# Mutational analysis of a nanobody designed against an NTF2-related export protein

The target is an NTF2-related export protein from Spermatophyta.

Target sequence: MEEQVQMVGRAFVEHYYHLFDSDRSSLSSLYHQSSMLTFEGQKLQGVDDICSKINQLPFDKCHHLISTIDSQPSSFAGGIVVFVSGSLRLSCEEHPLRFSQMFHLIPTPQGSFYVQNDIFASITVKITFVLFFN

Starting nanobody (VHH), numbered sequentially along the chain: DVQLVESGGGLVQPGGSLRLSCAASGFTSETLNDGWFRQAPGKEREFIGTINVETGSAWYAVSEKGRFTISRDNSKNTLYLQMNSLRPEDTAVYYCARLVVIPGNSLKLYWGQGTLVTVSS

Predicted complex (target, then binder):
């Protein structure tokens, strides 16, 4: 159970951003009617609202460059928490945007995974965390 | 019917090398990642490493760095694990796993049946 977390978490991140960067309308089937997305503080629930938000983002093309992928088993049996940090390059902008994103993946009885929780935020204040421990 | 079959296991002396193979058949869905796991007697199954089929990039669990190499022959749809400098603690049943993209873009994990590797003088 826990052993597959690293493989599945890493592969999911690679897969998710490939779909996002190539055809983000195709992401709808990864979400469930109970799924929730928090996008820069805006909360959305359900496949229709989540996919509408993703497809209406104000850019045509983007490219995710992943810096870190961290995965843990969740307390939900077979669940996987994945935390991603990286850079998001938009086609109309010269400078990348730093971001973080968390996914909570839930296994289905058929052996697949869906996104139960999704939290996206740009990273604007990173120094406070590190300095408080020195 | 999808099937993953490991082979190449057996008895090997400490310090020796062994190459495991995993043959895949019956898959109609696109493979995203293949991986290797092992289960030593009385222990939980542990992750060794994974390889992304499209990019060829491999990623390994920290404990396995330097001695094991994962590779793939795409033309034969076959996954390999090269194990060098084997030790008695590497004795385990070795499993391959395949992560595929199913209709609807979800990921599904499949397991092989395992091959026994015994490292003993």
């Amino acid at each position: 159970m826990e052993e597959q977390v690293q493989m599945v978490g890493r592969a999911f991140v690679e897969h998710y951003y490939h779909l996002f960067d190539s055809d983000r309308s195709s992401l709808s089937s990864l979400y469930h009617q109970s799924s929730m997305l928090t996008f820069e503080g805006q909360k959305l629930q359900g496949v229709d609202d989540i996919c509408s938000k993703i497809n209406q983002l104000p850019f045509d093309k983007c490219h995710h460059l992943i810096s870190t992928i961290d995965s843990q088993p969740s307390s939900f049996a077979g669940g996987i928490v994945v935390f991603v940090s990286g850079s998001l390059r938009l086609s109309c902008e010269e400078h990348p945007l730093r971001f973080s994103q968390m996914f909570h993946l839930i296994p289905t009885p058929q052996g697949s995974f869906y996104v139960q929780n999704d939290i996206f935020a740009s990273i604007t204040v990173k120094i406070t965390f590190v300095l408080f421990f020195n | 019917d999808v099937q993953l079959v490991e082979s190449g296991g057996g008895l090997v002396q400490p310090g020796g090398s062994l190459r495991l193979s995993c043959a895949a058949s019956g898959f109609t869905s696109e493979t995203l990642n293949d991986g290797w796991f092992r289960q030593a007697p009385g222990k939980e199954r542990e992750f060794i490493g994974t390889i992304n089929v499209e990019t060829g990039s491999a990623w390994y669990a920290v404990s396995e760095k330097g001695r094991f190499t994962i590779s793939r022959d795409n033309s034969k749809n076959t996954l390999y694990l090269q194990m060098n400098s084997l030790r008695p603690e590497d004795t385990a049943v070795y499993y391959c796993a395949r992560l595929v993209v199913i209709p609807g873009n979800s990921l599904k994990l499949y397991w092989g049946q395992g091959t026994l590797v015994t490292v003993s003088s």

All structures and binding effects described here are computed predictions, and none has been measured.

## 1. L109F

The binder mutation L109F, in CDR3, is predicted to enhance binding. Leucine at this position rests against Q4 and M7 on the target's N-terminal helix. Phenylalanine keeps both contacts and also reaches target V8, while binder L99 gains a contact with target M7 and binder L107 with target A11. The larger ring probably covers this nonpolar helix face more fully. The mutant becomes the running best.

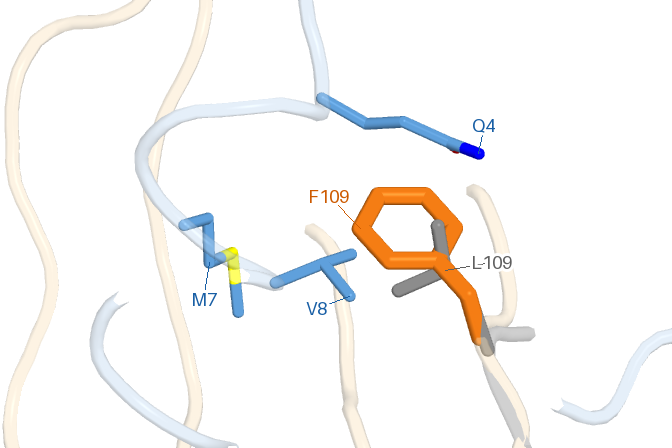
L109F beside target Q4, M7 and V8, with the old side chain in gray, the new one in orange and target residues in blue. These views use one predicted model apiece and draw its polar contacts as dashes; a bond that most other predictions lack is treated as absent in the text.

## 2. I102D

If I102D is applied to the running best, binding is expected to go down. This CDR3 residue only grazes target S112, whether it is isoleucine or aspartate. The losses appear elsewhere: binder N105 gives up its backbone hydrogen bond to target H15 and its contact with target L19, and binder L99 leaves target M7. A charged group in place of a branched hydrocarbon may unsettle the loop. The mutation is not kept.

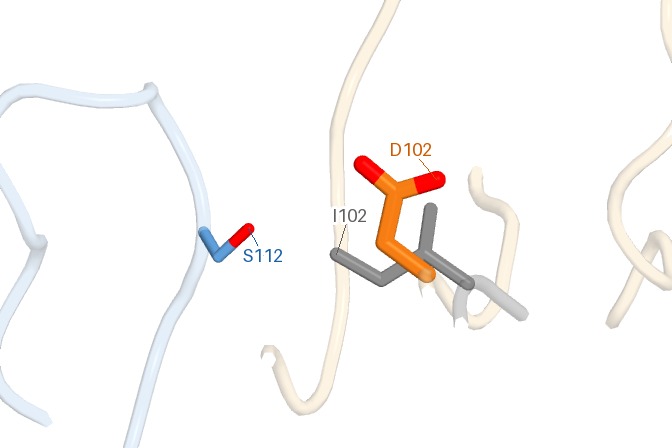
I102D beside target S112.

## 3. E54R, L99V and S106H

The predicted effect of E54R, L99V and S106H, judged against the running best, is an improvement. In CDR2, R54 lies against target H18, which glutamate scarcely reached. In CDR3, V99 stays on target M7 and exchanges target V8 for A11. H106 replaces a loosely engaged serine, resting on target S112 and forming hydrogen bonds with it and with the backbone of target S29. Any of these changes could contribute, and this mutant does not separate them. All three are carried forward.

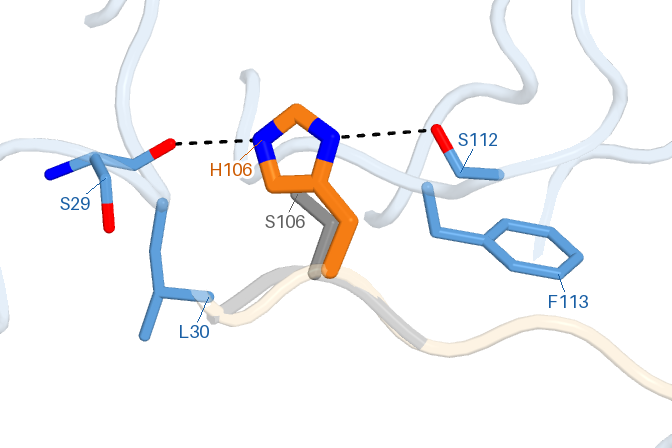
S106H among target S29, L30, S112 and F113.

## 4. E30T, N33S and V101L

Together, E30T, N33S and V101L are predicted to do little to binding. In CDR1, position 30 has no lasting contact with the target in either form, while the shorter S33 loses the contact with target A11 and the hydrogen bond to target E14. In CDR3, L101 sits against target H15 as valine did. The lost contacts may be dispensable, or the mutations may offset one another. The running best is unchanged.

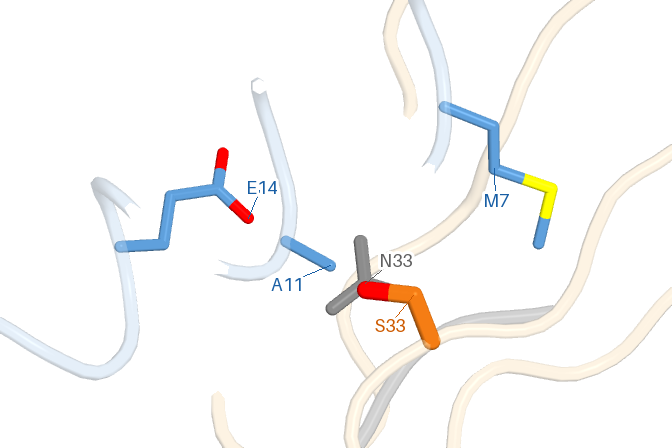
N33S near target M7, A11 and E14.

## 5. N52V, R54Y and N105Q

With N52V, R54Y and N105Q applied, predicted binding falls. In CDR2, V52 still touches target E14 but cannot hydrogen-bond to it as asparagine did, and Y54 loses the contact with target H18. In CDR3, Q105 stays on target L19 but trades hydrogen bonds with target S26 and S29 for bonds to target H15. Binder N33 also releases target E14. Depriving that carboxylate of polar partners is a plausible cost, although no mutation is isolated here. None is retained.

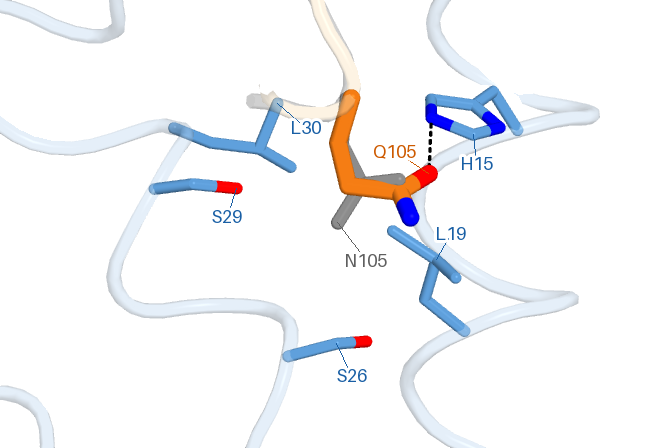
N105Q with target H15, L19, S26, S29 and L30.

## 6. N52S

Against the running best, the computed effect of N52S is neutral. The serine hydroxyl preserves the hydrogen bond from this CDR2 position to target E14. Binder N33 loses its own bond to that glutamate, while binder R54 gains a salt bridge with it. The carboxylate thus remains well partnered, which may explain why either small polar residue serves. N52 stays in place.

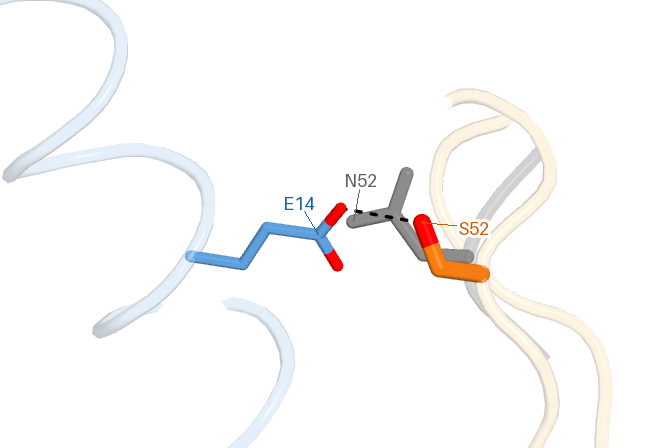
N52S beside target E14.

## 7. G35S, N52D and G104S

The combination of G35S, N52D and G104S is predicted to reduce binding sharply. D52 forms a salt bridge with target R10, but it puts a negative charge next to target E14, where asparagine supplied a hydrogen bond. In CDR3, S104 loses the backbone hydrogen bond that glycine made to target S29. In CDR1, position 35 remains in marginal contact with target M7. Charge repulsion is a reasonable suspect, though replacing either glycine could also matter. The mutant is discarded.

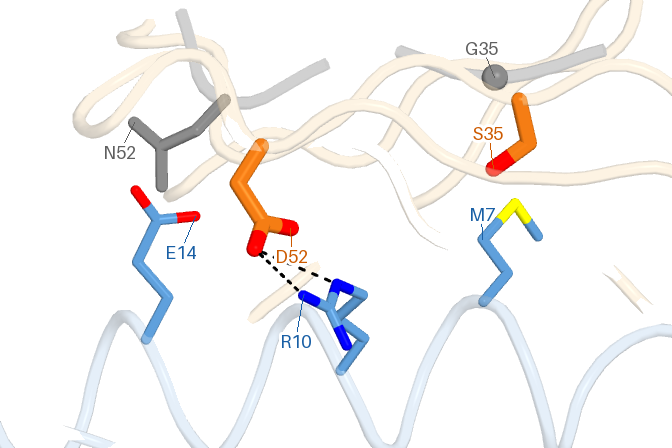
N52D and G35S with target M7, R10 and E14.

## 8. R54S, N105R and F109T

If R54S, N105R and F109T are introduced, binding is expected to drop steeply. S54 no longer reaches target H18. R105 lies along target L19 and S26 and bonds through its backbone to target H15, but lacks the hydrogen bonds to target S26 and S29. T109 offers a hydrogen bond to target Q4 in place of the ring's packing across target Q4, M7 and V8. Uncovering that patch probably hurts, but its share of the loss is unknown. The running best stands.

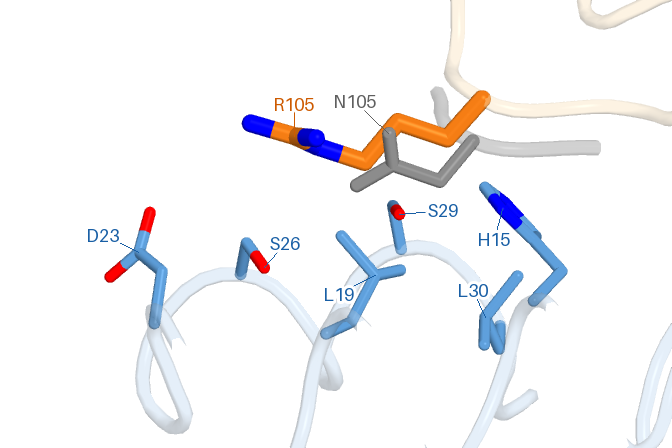
N105R with target H15, L19, D23, S26, S29 and L30.

## 9. N33S

The modelled effect of N33S alone is neutral relative to the running best. As in mutant 4, serine only brushes target M7, A11 and E14, whereas asparagine rests on A11 and hydrogen-bonds to E14. With no accompanying mutation to compensate, the result suggests that these CDR1 contacts add little on balance. The mutation is not adopted.

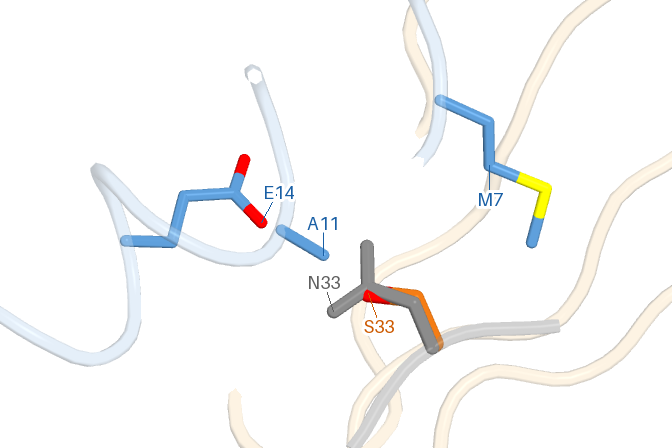
N33S beside target M7, A11 and E14.

## 10. G104H

G104H is predicted to leave binding essentially unchanged. This CDR3 position bonds to target S29 through its backbone, and histidine maintains that hydrogen bond. The imidazole ring adds no contact of its own, so it appears to be accommodated without benefit. The running best keeps G104.

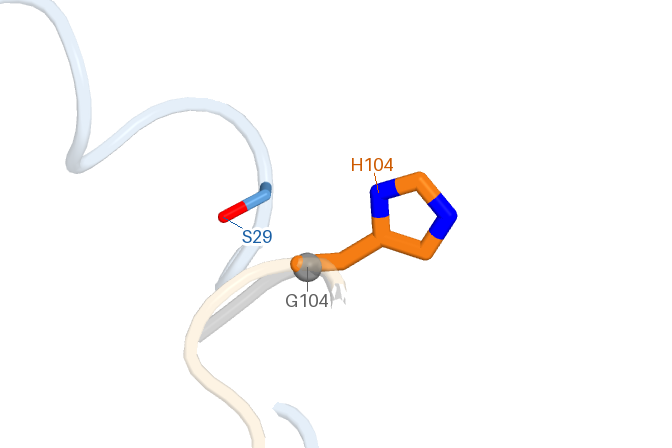
G104H beside target S29.

## 11. R54E

If R54E restores the starting residue in CDR2, predicted binding stays flat. Arginine lies against target H18, whereas glutamate hardly meets it. Tolerance of a full charge reversal suggests that this contact is peripheral, and that the gain in mutant 3 owes more to L99V, S106H or both. R54 is retained.

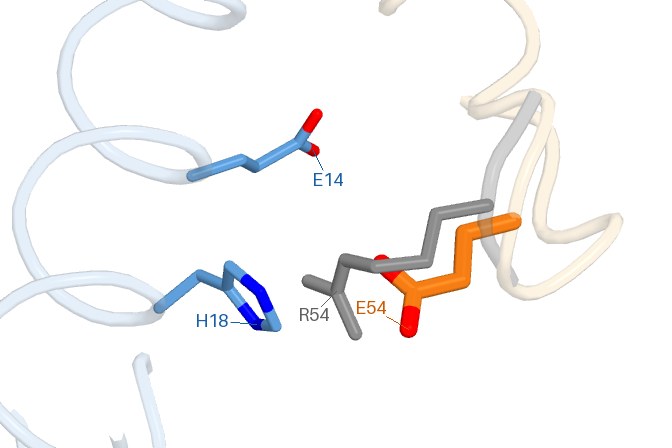
R54E near target E14 and H18.

## 12. D34F, R54T and H106S

The computed effect of D34F, R54T and H106S, compared with the running best, is a reduction in binding. In CDR1, F34 merely skims target M7, as aspartate did. T54 loses target H18, and S106 gives up the histidine's hydrogen bonds to target S29 and S112 along with its packing against S112. A salt bridge between binder R45 and target E3 also disappears. The result is compatible with a useful role for H106, but the other mutations could equally be responsible. None is carried forward.

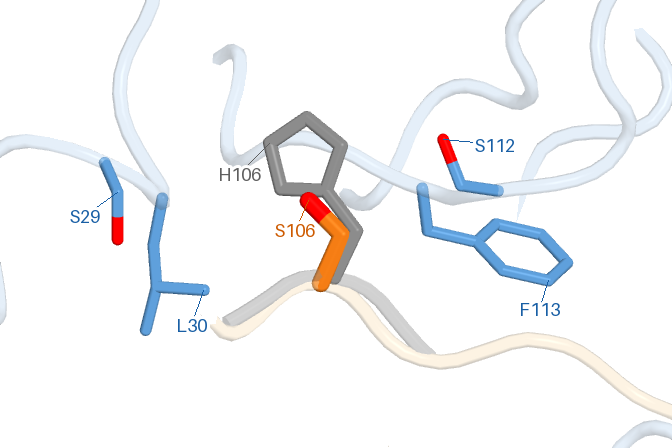
H106S among target S29, L30, S112 and F113.

## 13. D34A

On its own, D34A is predicted to weaken binding. Neither residue has more than a glancing contact with target M7, so direct contacts do not explain the result. Elsewhere, binder N105 loses its hydrogen bond to the backbone of target S26. Aspartate may help organize the binder's own loops, which would also fit mutant 12. D34 is kept.

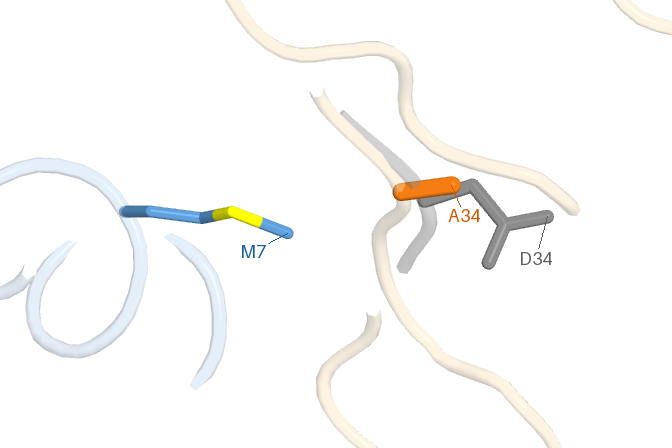
D34A near target M7.

## 14. F109W

When F109W is applied, modelled binding goes down. Tryptophan covers the same target residues as phenylalanine, namely Q4, M7 and V8, but the surrounding interface shifts. Despite some new contacts, binder V99 leaves target M7, binder R45 loses its salt bridge with target E3, and binder H106 loses its bond to the backbone of target S29. The indole may be too bulky to fit without displacing its neighbours. F109 remains.

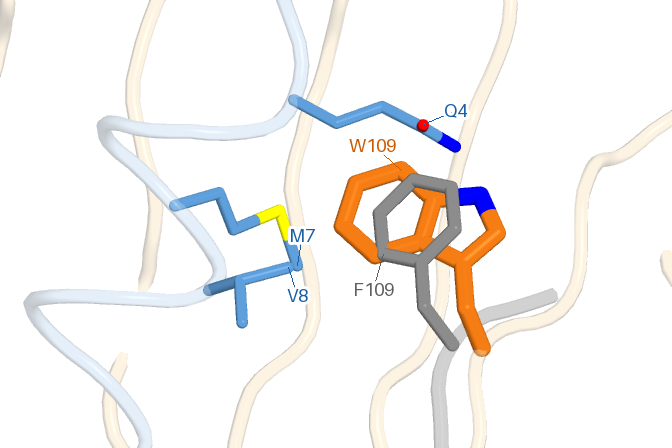
F109W against target Q4, M7 and V8.

## 15. G35F

Judged against the running best, the predicted effect of G35F is a large reduction in binding. The new CDR1 ring presses on target M7, which glycine scarcely touched. However, binder framework residues F47 and F37 lose their contacts with target M7 and Q4, respectively, and binder N33 leaves target A11. Glycine probably leaves room for the target helix to settle against the framework, a reading consistent with the poor result of mutant 7, which contains G35S. The mutation is dropped.

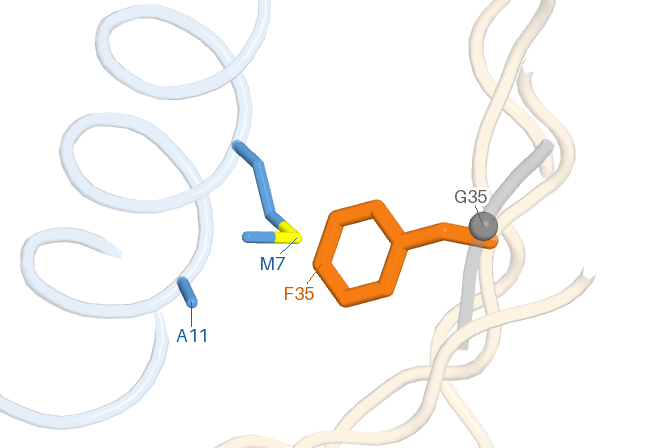
G35F with target M7 and A11.

## 16. F109R

F109R is predicted to reduce binding. Arginine still touches target V8 and adds a hydrogen bond to the backbone of target Q4, but the packing against target Q4 and M7 is gone. Binder R45 also disengages from target E3. A flexible, charged side chain seems a poor substitute for a hydrophobic one on this part of the helix. The running best is unchanged.

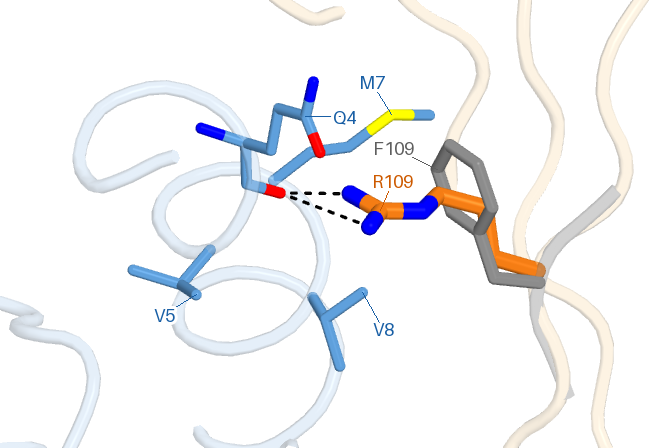
F109R with target Q4, V5, M7 and V8.

## 17. N105G

If N105G is applied, binding is expected to go up. Glycine gives up the asparagine's contact with target L19 and its hydrogen bonds to target S26 and S29. Binder G104 and H106 also release target S29, and H106 loses its hydrogen bond to target S112. In exchange, H106 settles against target F113 and Y114, and binder K108 against target S112. Glycine's backbone freedom may let CDR3 fit better along this target strand. The mutant becomes the running best.

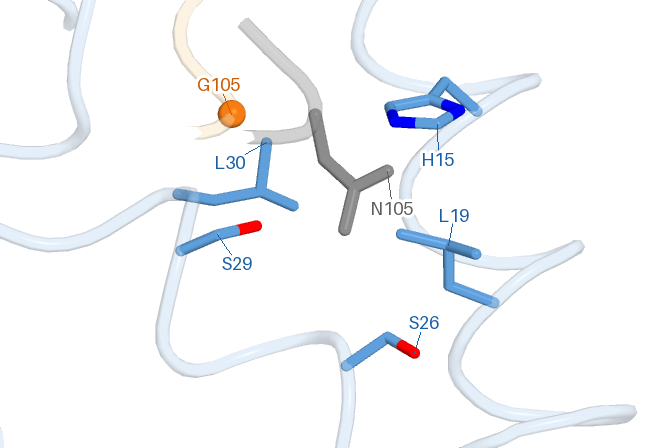
N105G with target H15, L19, S26, S29 and L30.

## 18. F109L

The predicted effect of F109L on the new running best is neutral. Leucine keeps the contacts with target Q4 and V8 but loses target M7. Unlike the leucine of the starting design, it reaches V8, which may explain why the advantage of phenylalanine in mutant 1 is not evident in this background. F109 is retained.

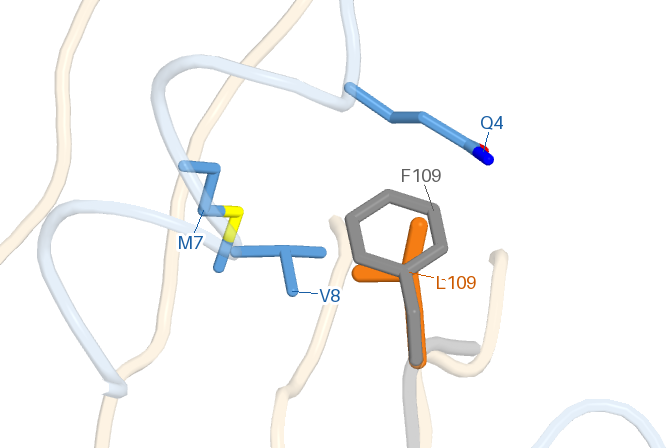
F109L against target Q4, M7 and V8.

## Final design and predicted preferences

The overall best is mutant 17, which carries E54R, L99V, N105G, S106H and L109F. It is predicted to bind far better than the starting nanobody, and its interface is modelled with confidence.

Final sequence: DVQLVESGGGLVQPGGSLRLSCAASGFTSETLNDGWFRQAPGKEREFIGTINVRTGSAWYAVSEKGRFTISRDNSKNTLYLQMNSLRPEDTAVYYCARVVVIPGGHLKFYWGQGTLVTVSS

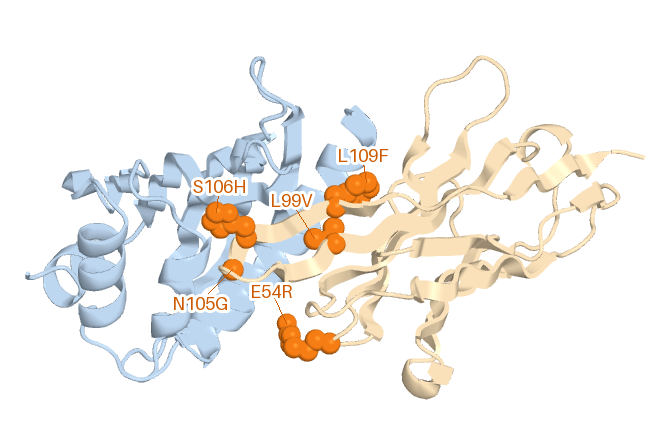
The whole final complex, with the target in pale blue, the binder in pale orange and side chains that differ from the start as orange spheres.

The predictions favor a close-fitting hydrophobic surface against the target's N-terminal helix, centred on target M7, V8 and A11. Binder F37, F47, A97, V99 and F109 supply it, with L107 on target F12 and both L32 and V101 on target H15. Binder position 109 does best with phenylalanine or, in the final background, leucine. Position 35 is best left as glycine, and D34 is preferred despite making little direct contact.

At target E14, the models favor a small, uncharged hydrogen-bond donor at binder position 52, either asparagine or serine. In CDR3 they favor isoleucine over aspartate at 102 and glycine at 105. In that arrangement binder H106 lies on target F113 and Y114, and the backbone of binder L107 pairs with that of target F113. Binder positions 33, 54 and 104 each tolerate the substitution tested there alone.

The predictions argue against bulk at binder position 35, tryptophan or arginine at 109, aspartate at 102 and removal of D34. Less certainly, because these appear only in combinations, they also disfavor threonine at 109 and valine or aspartate at 52.